Variants of a minibinder against a SnoaL-like domain-containing protein from Gammaproteobacteria

Target sequence: MAFTEQEKLTIEIIDKQLDAYNNRDIEAFAATYHDDVEIHAFPGGLQYQGKDELIKRYGAKFSSLVYLNATSLNRIVNGSYLIDKERACSASETPENIETDVVVIASYQVEDGLIKRVCFMRD

Starting binder sequence: SAEEQAQFETLLEIAQVLRRSLDRAGGDDEKKRTARPMLRVVARIFDAPGFGRNPENRRRFFAVFQ

Predicted starting complex, target first:
Amino acid sequence: MAFTEQEKLTIEIIDKQLDAYNNRDIEAFAATYHDDVEIHAFPGGLQYQGKDELIKRYGAKFSSLVYLNATSLNRIVNGSYLIDKERACSASETPENIETDVVVIASYQVEDGLIKRVCFMRD
Amino acid sequence: SAEEQAQFETLLEIAQVLRRSLDRAGGDDEKKRTARPMLRVVARIFDAPGFGRNPENRRRFFAVFQ
Repeated sequence: MAFTEQEKLTIEIIDKQLDAYNNRDIEAFAATYHDDVEIHAFPGGLQYQGKDELIKRYGAKFSSLVYLNATSLNRIVNGSYLIDKERACSASETPENIETDVVVIASYQVEDGLIKRVCFMRD
Repeated sequence: SAEEQAQFETLLEIAQVLRRSLDRAGGDDEKKRTARPMLRVVARIFDAPGFGRNPENRRRFFAVFQ
């Protein structure tokens, strides 16, 4: 089934976000997000809101790592929503010594061409 | 509490998106194989000990699964 034009834009912005994440490029990463972005986790609920706090948190994360890769294993796209099963691997000392290797379901809601809400869920 | 209700509404919305994606899949077996496990994860979160036991919220949630 072909994606709608809205769905193509949803995919485009999430793929830009993943590319920026994988390059630890805080400027490119932040540019994909709405100023008023909400970050949720389940359990826990709303963790923080706003691009300033996102930049602070992801900036620190990107600076602390020498390797970071998130890969979409499975993906559902429906309108302004993209729901991803992502495997994320990271290392802080050498790229060969992976310290974190997790699988998470991430739900992204796009509004006005930017990521407005992210919800992280773990099984 | 208001925070618990907001968490429920957010997860319910995600569950509804996944349900709609299943309903629209028709004969697309790959989409079904992707959406069903994700929806099961959402269901497990709703059913976890400590997550709200509000009867109306549970009814609304279970309606997604029919």

The site lay mostly on the target's strands, against which the 66-residue binder set its first two helices. On helix 1, binder Q7, T10 and L11 surrounded target F42, I14 rested on target S107, C119 and M121, and V17 and L18 met target I83. Helix 2 ran from binder T34, beside target N74, to binder I45, beside target F42 and M121. All structures and binding outcomes here were computed, and no experimental measurements stand behind them.

1. The predicted affinity of T34S+A35W+M38K, set against the starting design, came out far behind. Binder T34 and A35 had both touched target I76, and M38 had lain among target I76, I83 and I105. The variant could not be placed with confidence. A charge among these isoleucines or a bulky indole in place of alanine may have been responsible.

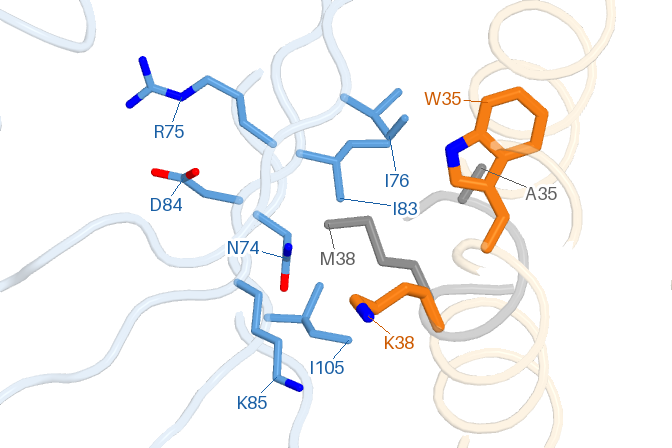
Binder M38K and A35W overlaid on the earlier pose near target I76, I83 and I105, with old side chains gray, new ones orange and target residues blue. Here and below, any dashes link polar atoms that lie close in one sampled model; the text follows the consensus of the predictions, so the two can differ.

2. Compared with the running best, the binder carrying E13L+V17W+T34S showed a large loss of predicted affinity. Binder E13 had formed a hydrogen bond with target Y81 and a salt bridge with target R117, while V17 sat against target Y81 and I83. No reliable complex emerged. Leucine can make neither polar interaction, and tryptophan may have overfilled the valine's space.

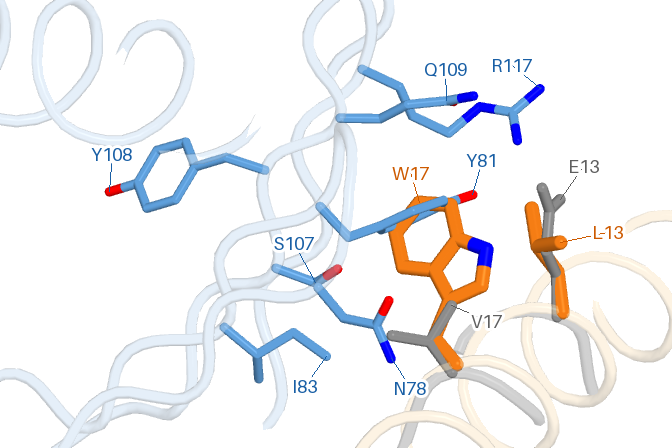
Binder V17W and E13L on the earlier pose, with target Y81, I83 and R117.

3. V42A was a large loss for predicted binding. Binder V42, on helix 2, had only grazed target M121, yet shortening it left the binding mode uncertain. So marginal a contact did not explain the result.

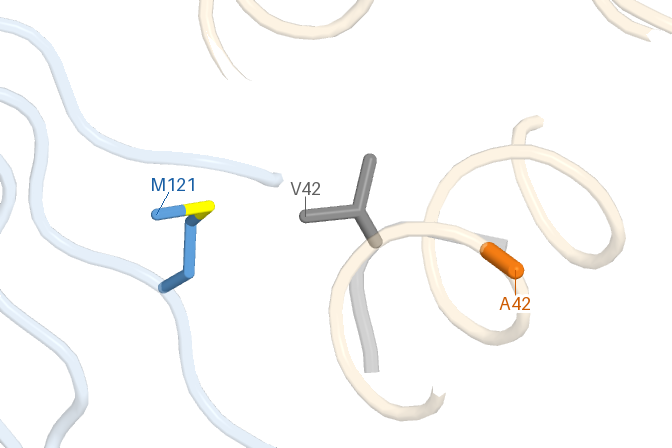
Binder V42A on the earlier pose, beside target M121.

4. The M38R variant was predicted to be a much worse binder than the running best. Binder M38 had reached target N74, I76, I83, D84, K85 and I105, whereas the arginine variant had no dependable placement. This single edit suggested that the isoleucine-rich patch accommodated a flexible nonpolar chain much more readily than a charged group, which is costly to remove from water.

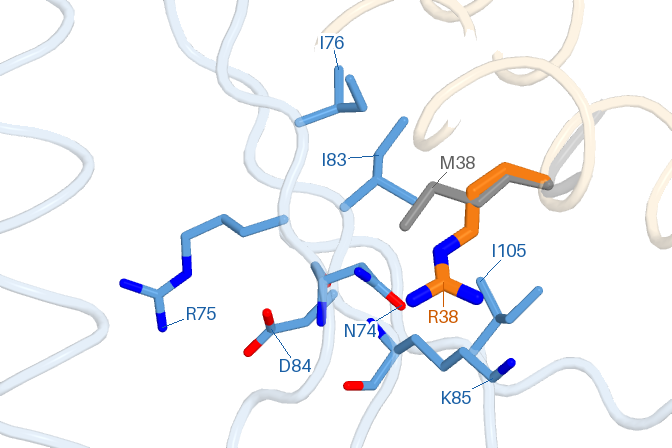
Binder M38R on the earlier pose, among target I76, I83, K85 and I105.

5. Computed affinity after E13W+R24N+R44H stood far below that of the running best. Binder E13 and R44 had formed salt bridges with target R117 and D123, respectively, and R24 a hydrogen bond with target N78. The new interface was unresolved, but removing both charge pairs was a plausible cause.

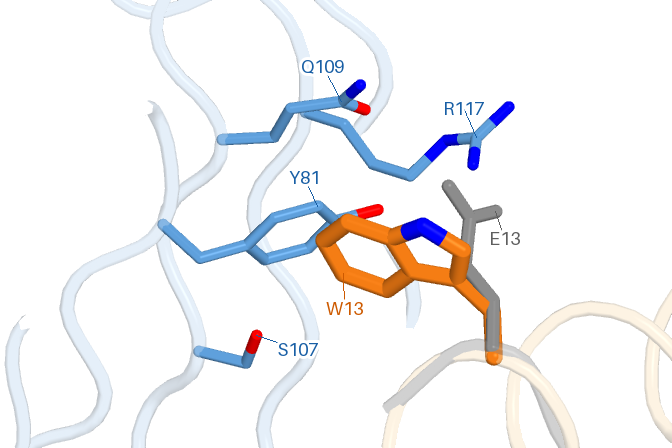
Binder E13W on the earlier pose, near target Y81, Q109 and R117.

6. The predicted affinity of Q7N+T10L+F62L came out far ahead of the running best. On helix 1, binder T10 had touched only target F42, whereas L10 also reached target H40, R117 and C119. Binder N7 kept target F42 but lost G45, and binder loop residue F51 came against target F42. Position 62, on helix 3, had no persistent target contact before or after. Broader nonpolar packing by L10 was a likely contributor, although it was not isolated. All three edits were carried forward.

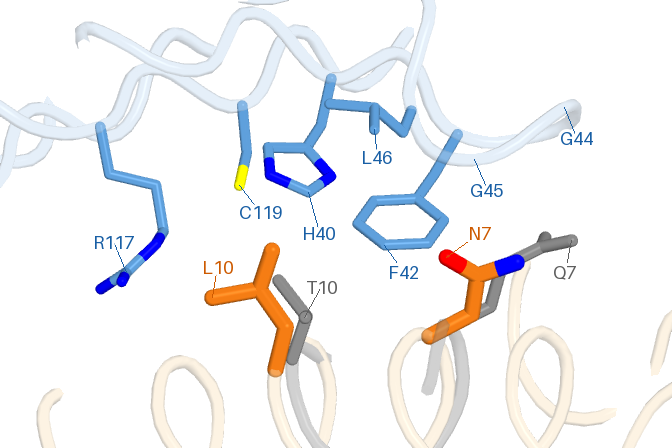
Binder T10L and Q7N with target H40, F42, G45, R117 and C119.

7. Relative to the new running best, E13M+R24I+A35R showed a steep loss of modelled affinity. Binder E13 had hydrogen-bonded to target Y81, R24 had brushed target N78, and A35 had rested on target I76. With no trustworthy model of the complex, loss of the carboxylate and crowding by arginine both remained possible explanations.

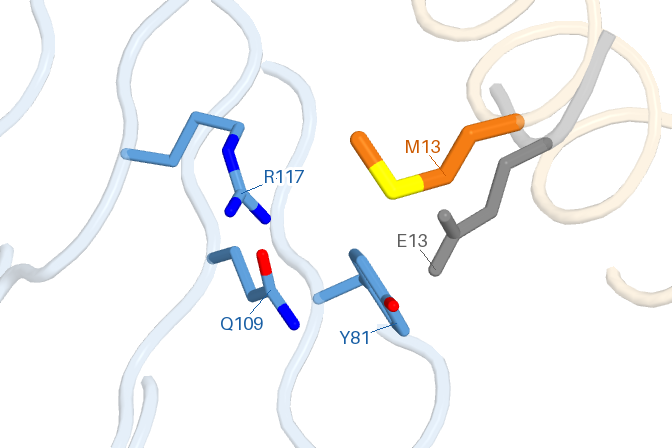
Binder E13M with target Y81, Q109 and R117.

8. V17K+R20S+T34I was a major loss for predicted binding. Binder V17 had fitted against target N78, Y81 and I83, R20 had skimmed target N78, and T34 had lain along target N74, R75 and I76. The variant's position was uncertain. Lysine probably suited the aromatic and aliphatic surface under position 17 poorly.

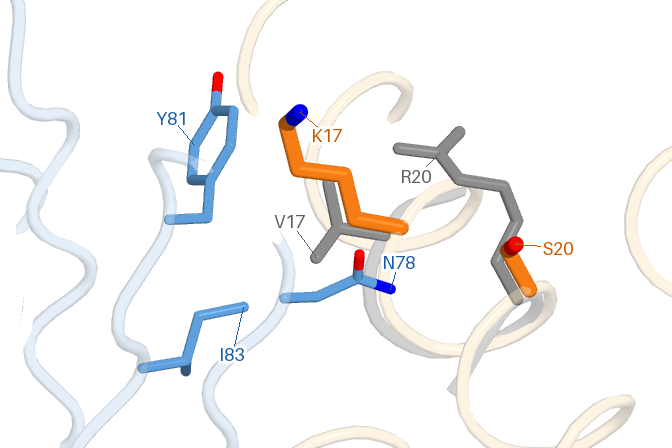
Binder V17K and R20S on the earlier pose, with target N78, Y81 and I83.

9. The V17N+R44Y+I45F variant was computed to be a far worse binder than the running best. The edits made binder position 17 polar, removed the charge paired with target D123, and put a rigid ring where I45 had met target F42 and M121. Any of these might have accounted for the lack of a well-defined complex.

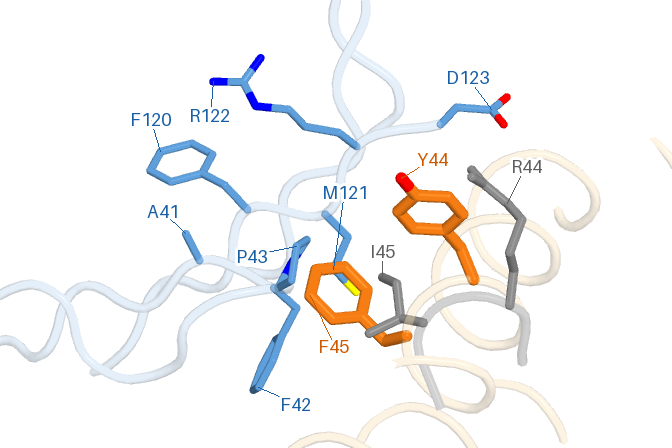
Binder I45F and R44Y on the earlier pose, near target F42, M121 and D123.

10. Expected affinity after N7M+L18R+T34S stood far below that of the running best. Binder N7 had touched target F42, L18 had covered target I76 and I83, and T34 had also met I76. No convincing arrangement was obtained. Arginine brought charge to the same isoleucines as in step 4, a plausible penalty, while serine lacked threonine's methyl group.

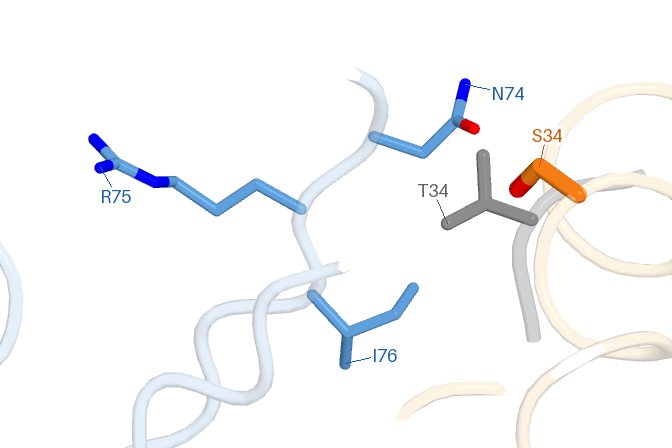
Binder T34S on the earlier pose, alongside target N74, R75 and I76.

11. Set against the running best, L18G+M38I+F51W came out far behind in predicted affinity. Binder L18 and M38 had converged on target I83 from their two helices, and F51 had leaned on target F42. The new contacts could not be assigned. Glycine removes side-chain packing and tends to destabilize helices, and branched isoleucine may not have matched methionine's reach.

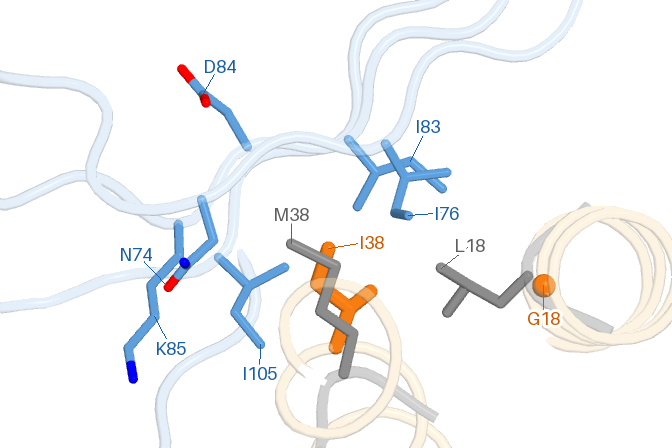
Binder M38I and L18G on the earlier pose, with target I76, I83 and I105.

12. The binder carrying L10V+V17Q+T34Y showed a large drop in computed affinity from the running best. The edits shortened the side chain spanning target H40, F42, R117 and C119, introduced an amide by target Y81 and I83, and added a large ring by target N74 to I76. Each could have disturbed the fit, and no reliable structure distinguished among them.

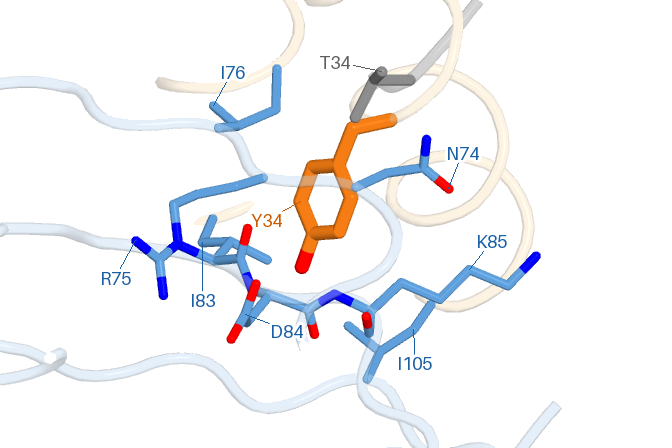
Binder T34Y on the earlier pose, near target N74, R75 and I76.

13. R24E+V42A+P49L was a gain for predicted binding. Binder P49, on helix 2, had made no lasting target contact, whereas L49 lay against target F42 and P43. Binder E24 hydrogen-bonded to target N78, which R24 had only brushed, and A42 remained marginal to target M121. Elsewhere, binder R20 gained a hydrogen bond to target N78 and E13 a salt bridge to target R117, while N7 and F51 left target F42 and V17 left target N78. The added packing and hydrogen bonds may have offset V42A, unfavorable alone in step 3, or its cost may have depended on the surrounding sequence. All three edits were retained.

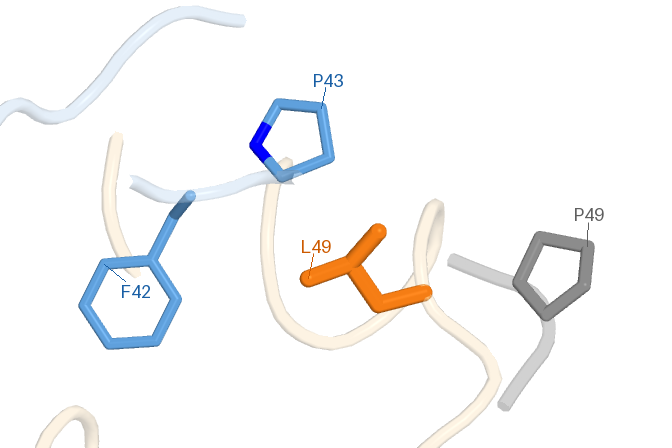
Binder P49L with target F42 and P43.

14. The P37S variant was predicted to be a better binder than the running best. Neither residue at binder position 37 contacted the target steadily, but neighboring M38 gained contact with target I76, while T34 lost target R75. Proline interrupts backbone hydrogen bonding within a helix, so its removal may have let helix 2 settle more favorably. The edit was carried forward.

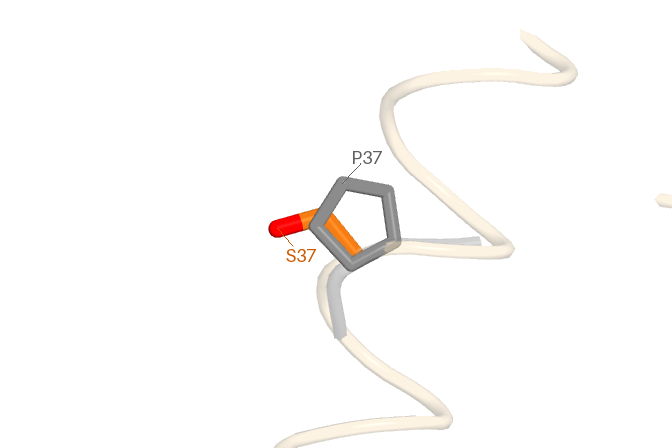
Binder P37S, with no target residue near enough to be drawn.

15. Modelled affinity after K31V stood about level with that of the running best. At this position on binder helix 2, lysine and valine alike only grazed target I76, consistent with a peripheral role. K31 was kept.

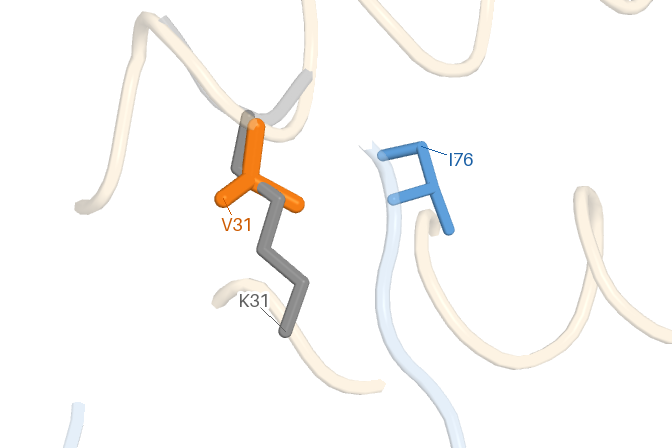
Binder K31V beside target I76.

16. The predicted affinity of L10F+E24Q+V41A came out far behind the running best. Binder F10 kept target H40, R117 and C119 but lost F42, and A41 scarcely reached target I105 and D123, on which V41 had rested. Binder Q24 preserved the hydrogen bond to target N78. Binder M38 also lost target I76, and I45 lost target R122 and D123, suggesting looser packing along both helices.

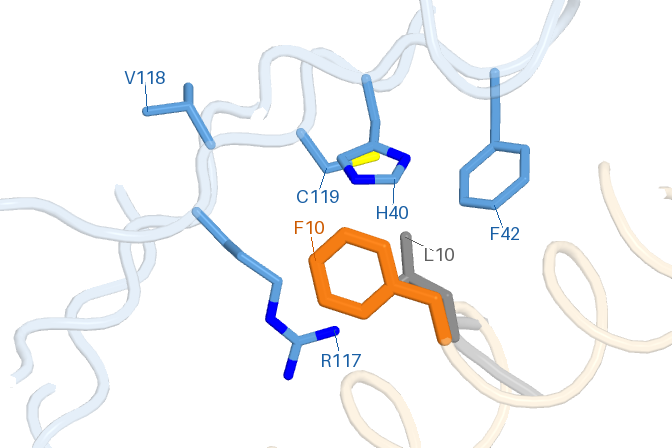
Binder L10F with target H40, F42, R117 and C119.

17. Compared with the running best, E24N+T34L+A42V showed a large loss of expected affinity. The shorter binder N24 no longer bonded to target N78. Binder L34 added target R75, but A35 lost target I76 and I45 lost target R122 and D123, while position 42 stayed marginal to target M121. The missing hydrogen bond, or a shift of helix 2 around the larger leucine, may have outweighed the added contact.

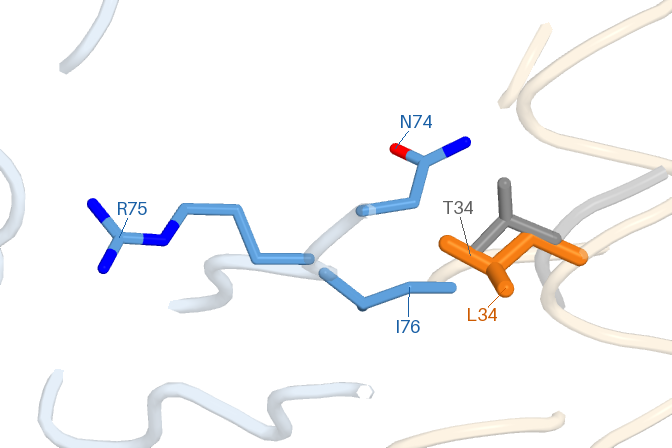
Binder T34L with target N74, R75 and I76.

18. L10T+V41I+A42V was a heavy loss for predicted binding. Binder position 10 reverted to threonine, which in the starting design had reached only target F42, and helix 2 gained bulk facing target I105, D123 and M121. The variant could not be positioned reliably. The result agreed with the reading of step 6, again without isolating position 10.

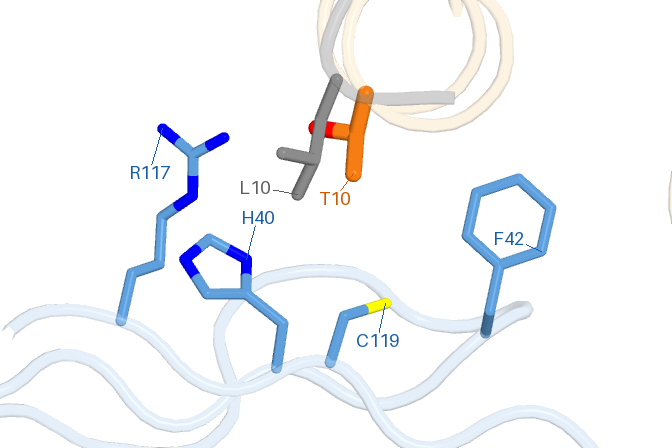
Binder L10T with target H40, F42, R117 and C119.

19. The S21L variant was computed to be a much worse binder than the running best. Binder S21, on helix 1, had hydrogen-bonded to target N78, and with leucine there was no clear binding mode. This single edit pointed to a preference for a small polar side chain, although the lost hydroxyl and the added bulk could not be separated.

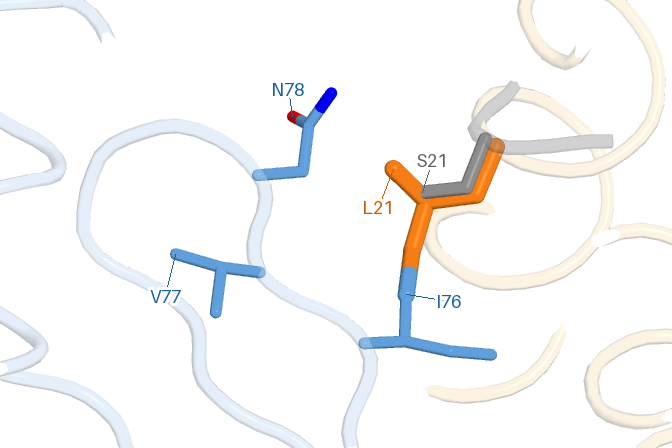
Binder S21L with target I76, V77 and N78.

The best design overall was that of step 14: SAEEQANFELLLEIAQVLRRSLDEAGGDDEKKRTARSMLRVAARIFDALGFGRNPENRRRFLAVFQ

It carried Q7N+T10L+R24E+P37S+V42A+P49L+F62L, had a confidently modelled interface, and was predicted to bind far better than the starting design.

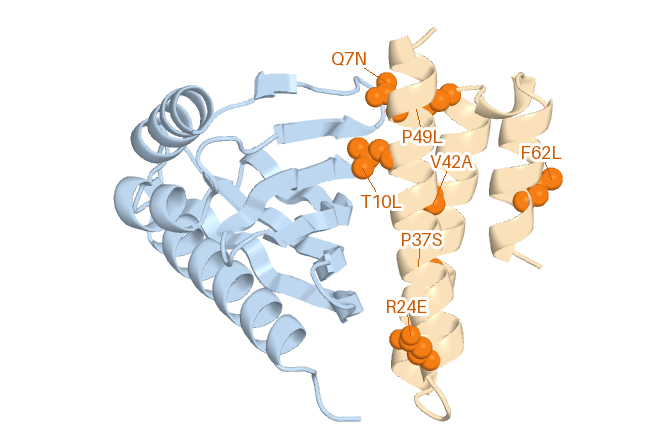
The whole final complex, with the target pale blue, the binder pale orange and side chains that differ from the start as orange spheres.

Against this target, the predictions favored two helices presenting closely fitted, mostly aliphatic side chains. Binder L10, L11, I45 and L49 surrounded target F42, with I14 on nearby target C119 and M121. Binder V17, L18, M38 and V41 covered target I76, I83 and I105, flanked by the small T34 and A35. Polar partners completed the interface: binder R20, S21 and E24 for target N78, E13 for target Y81, and R44 for target D123. Single edits supported methionine over arginine at binder position 38, serine over leucine at 21, and serine over proline at 37. The other preferences were inferred from contacts and combined edits, and position 42 remained ambiguous.

The predictions disfavored positive charge over the target's isoleucines, a bulky nonpolar residue at binder position 21, and proline in the middle of helix 2. With less certainty, they also argued against polar or oversized residues at binder position 17, added bulk at 34 and 35, smaller or aromatic replacements for L10, and removal of the charges at 13 and 44.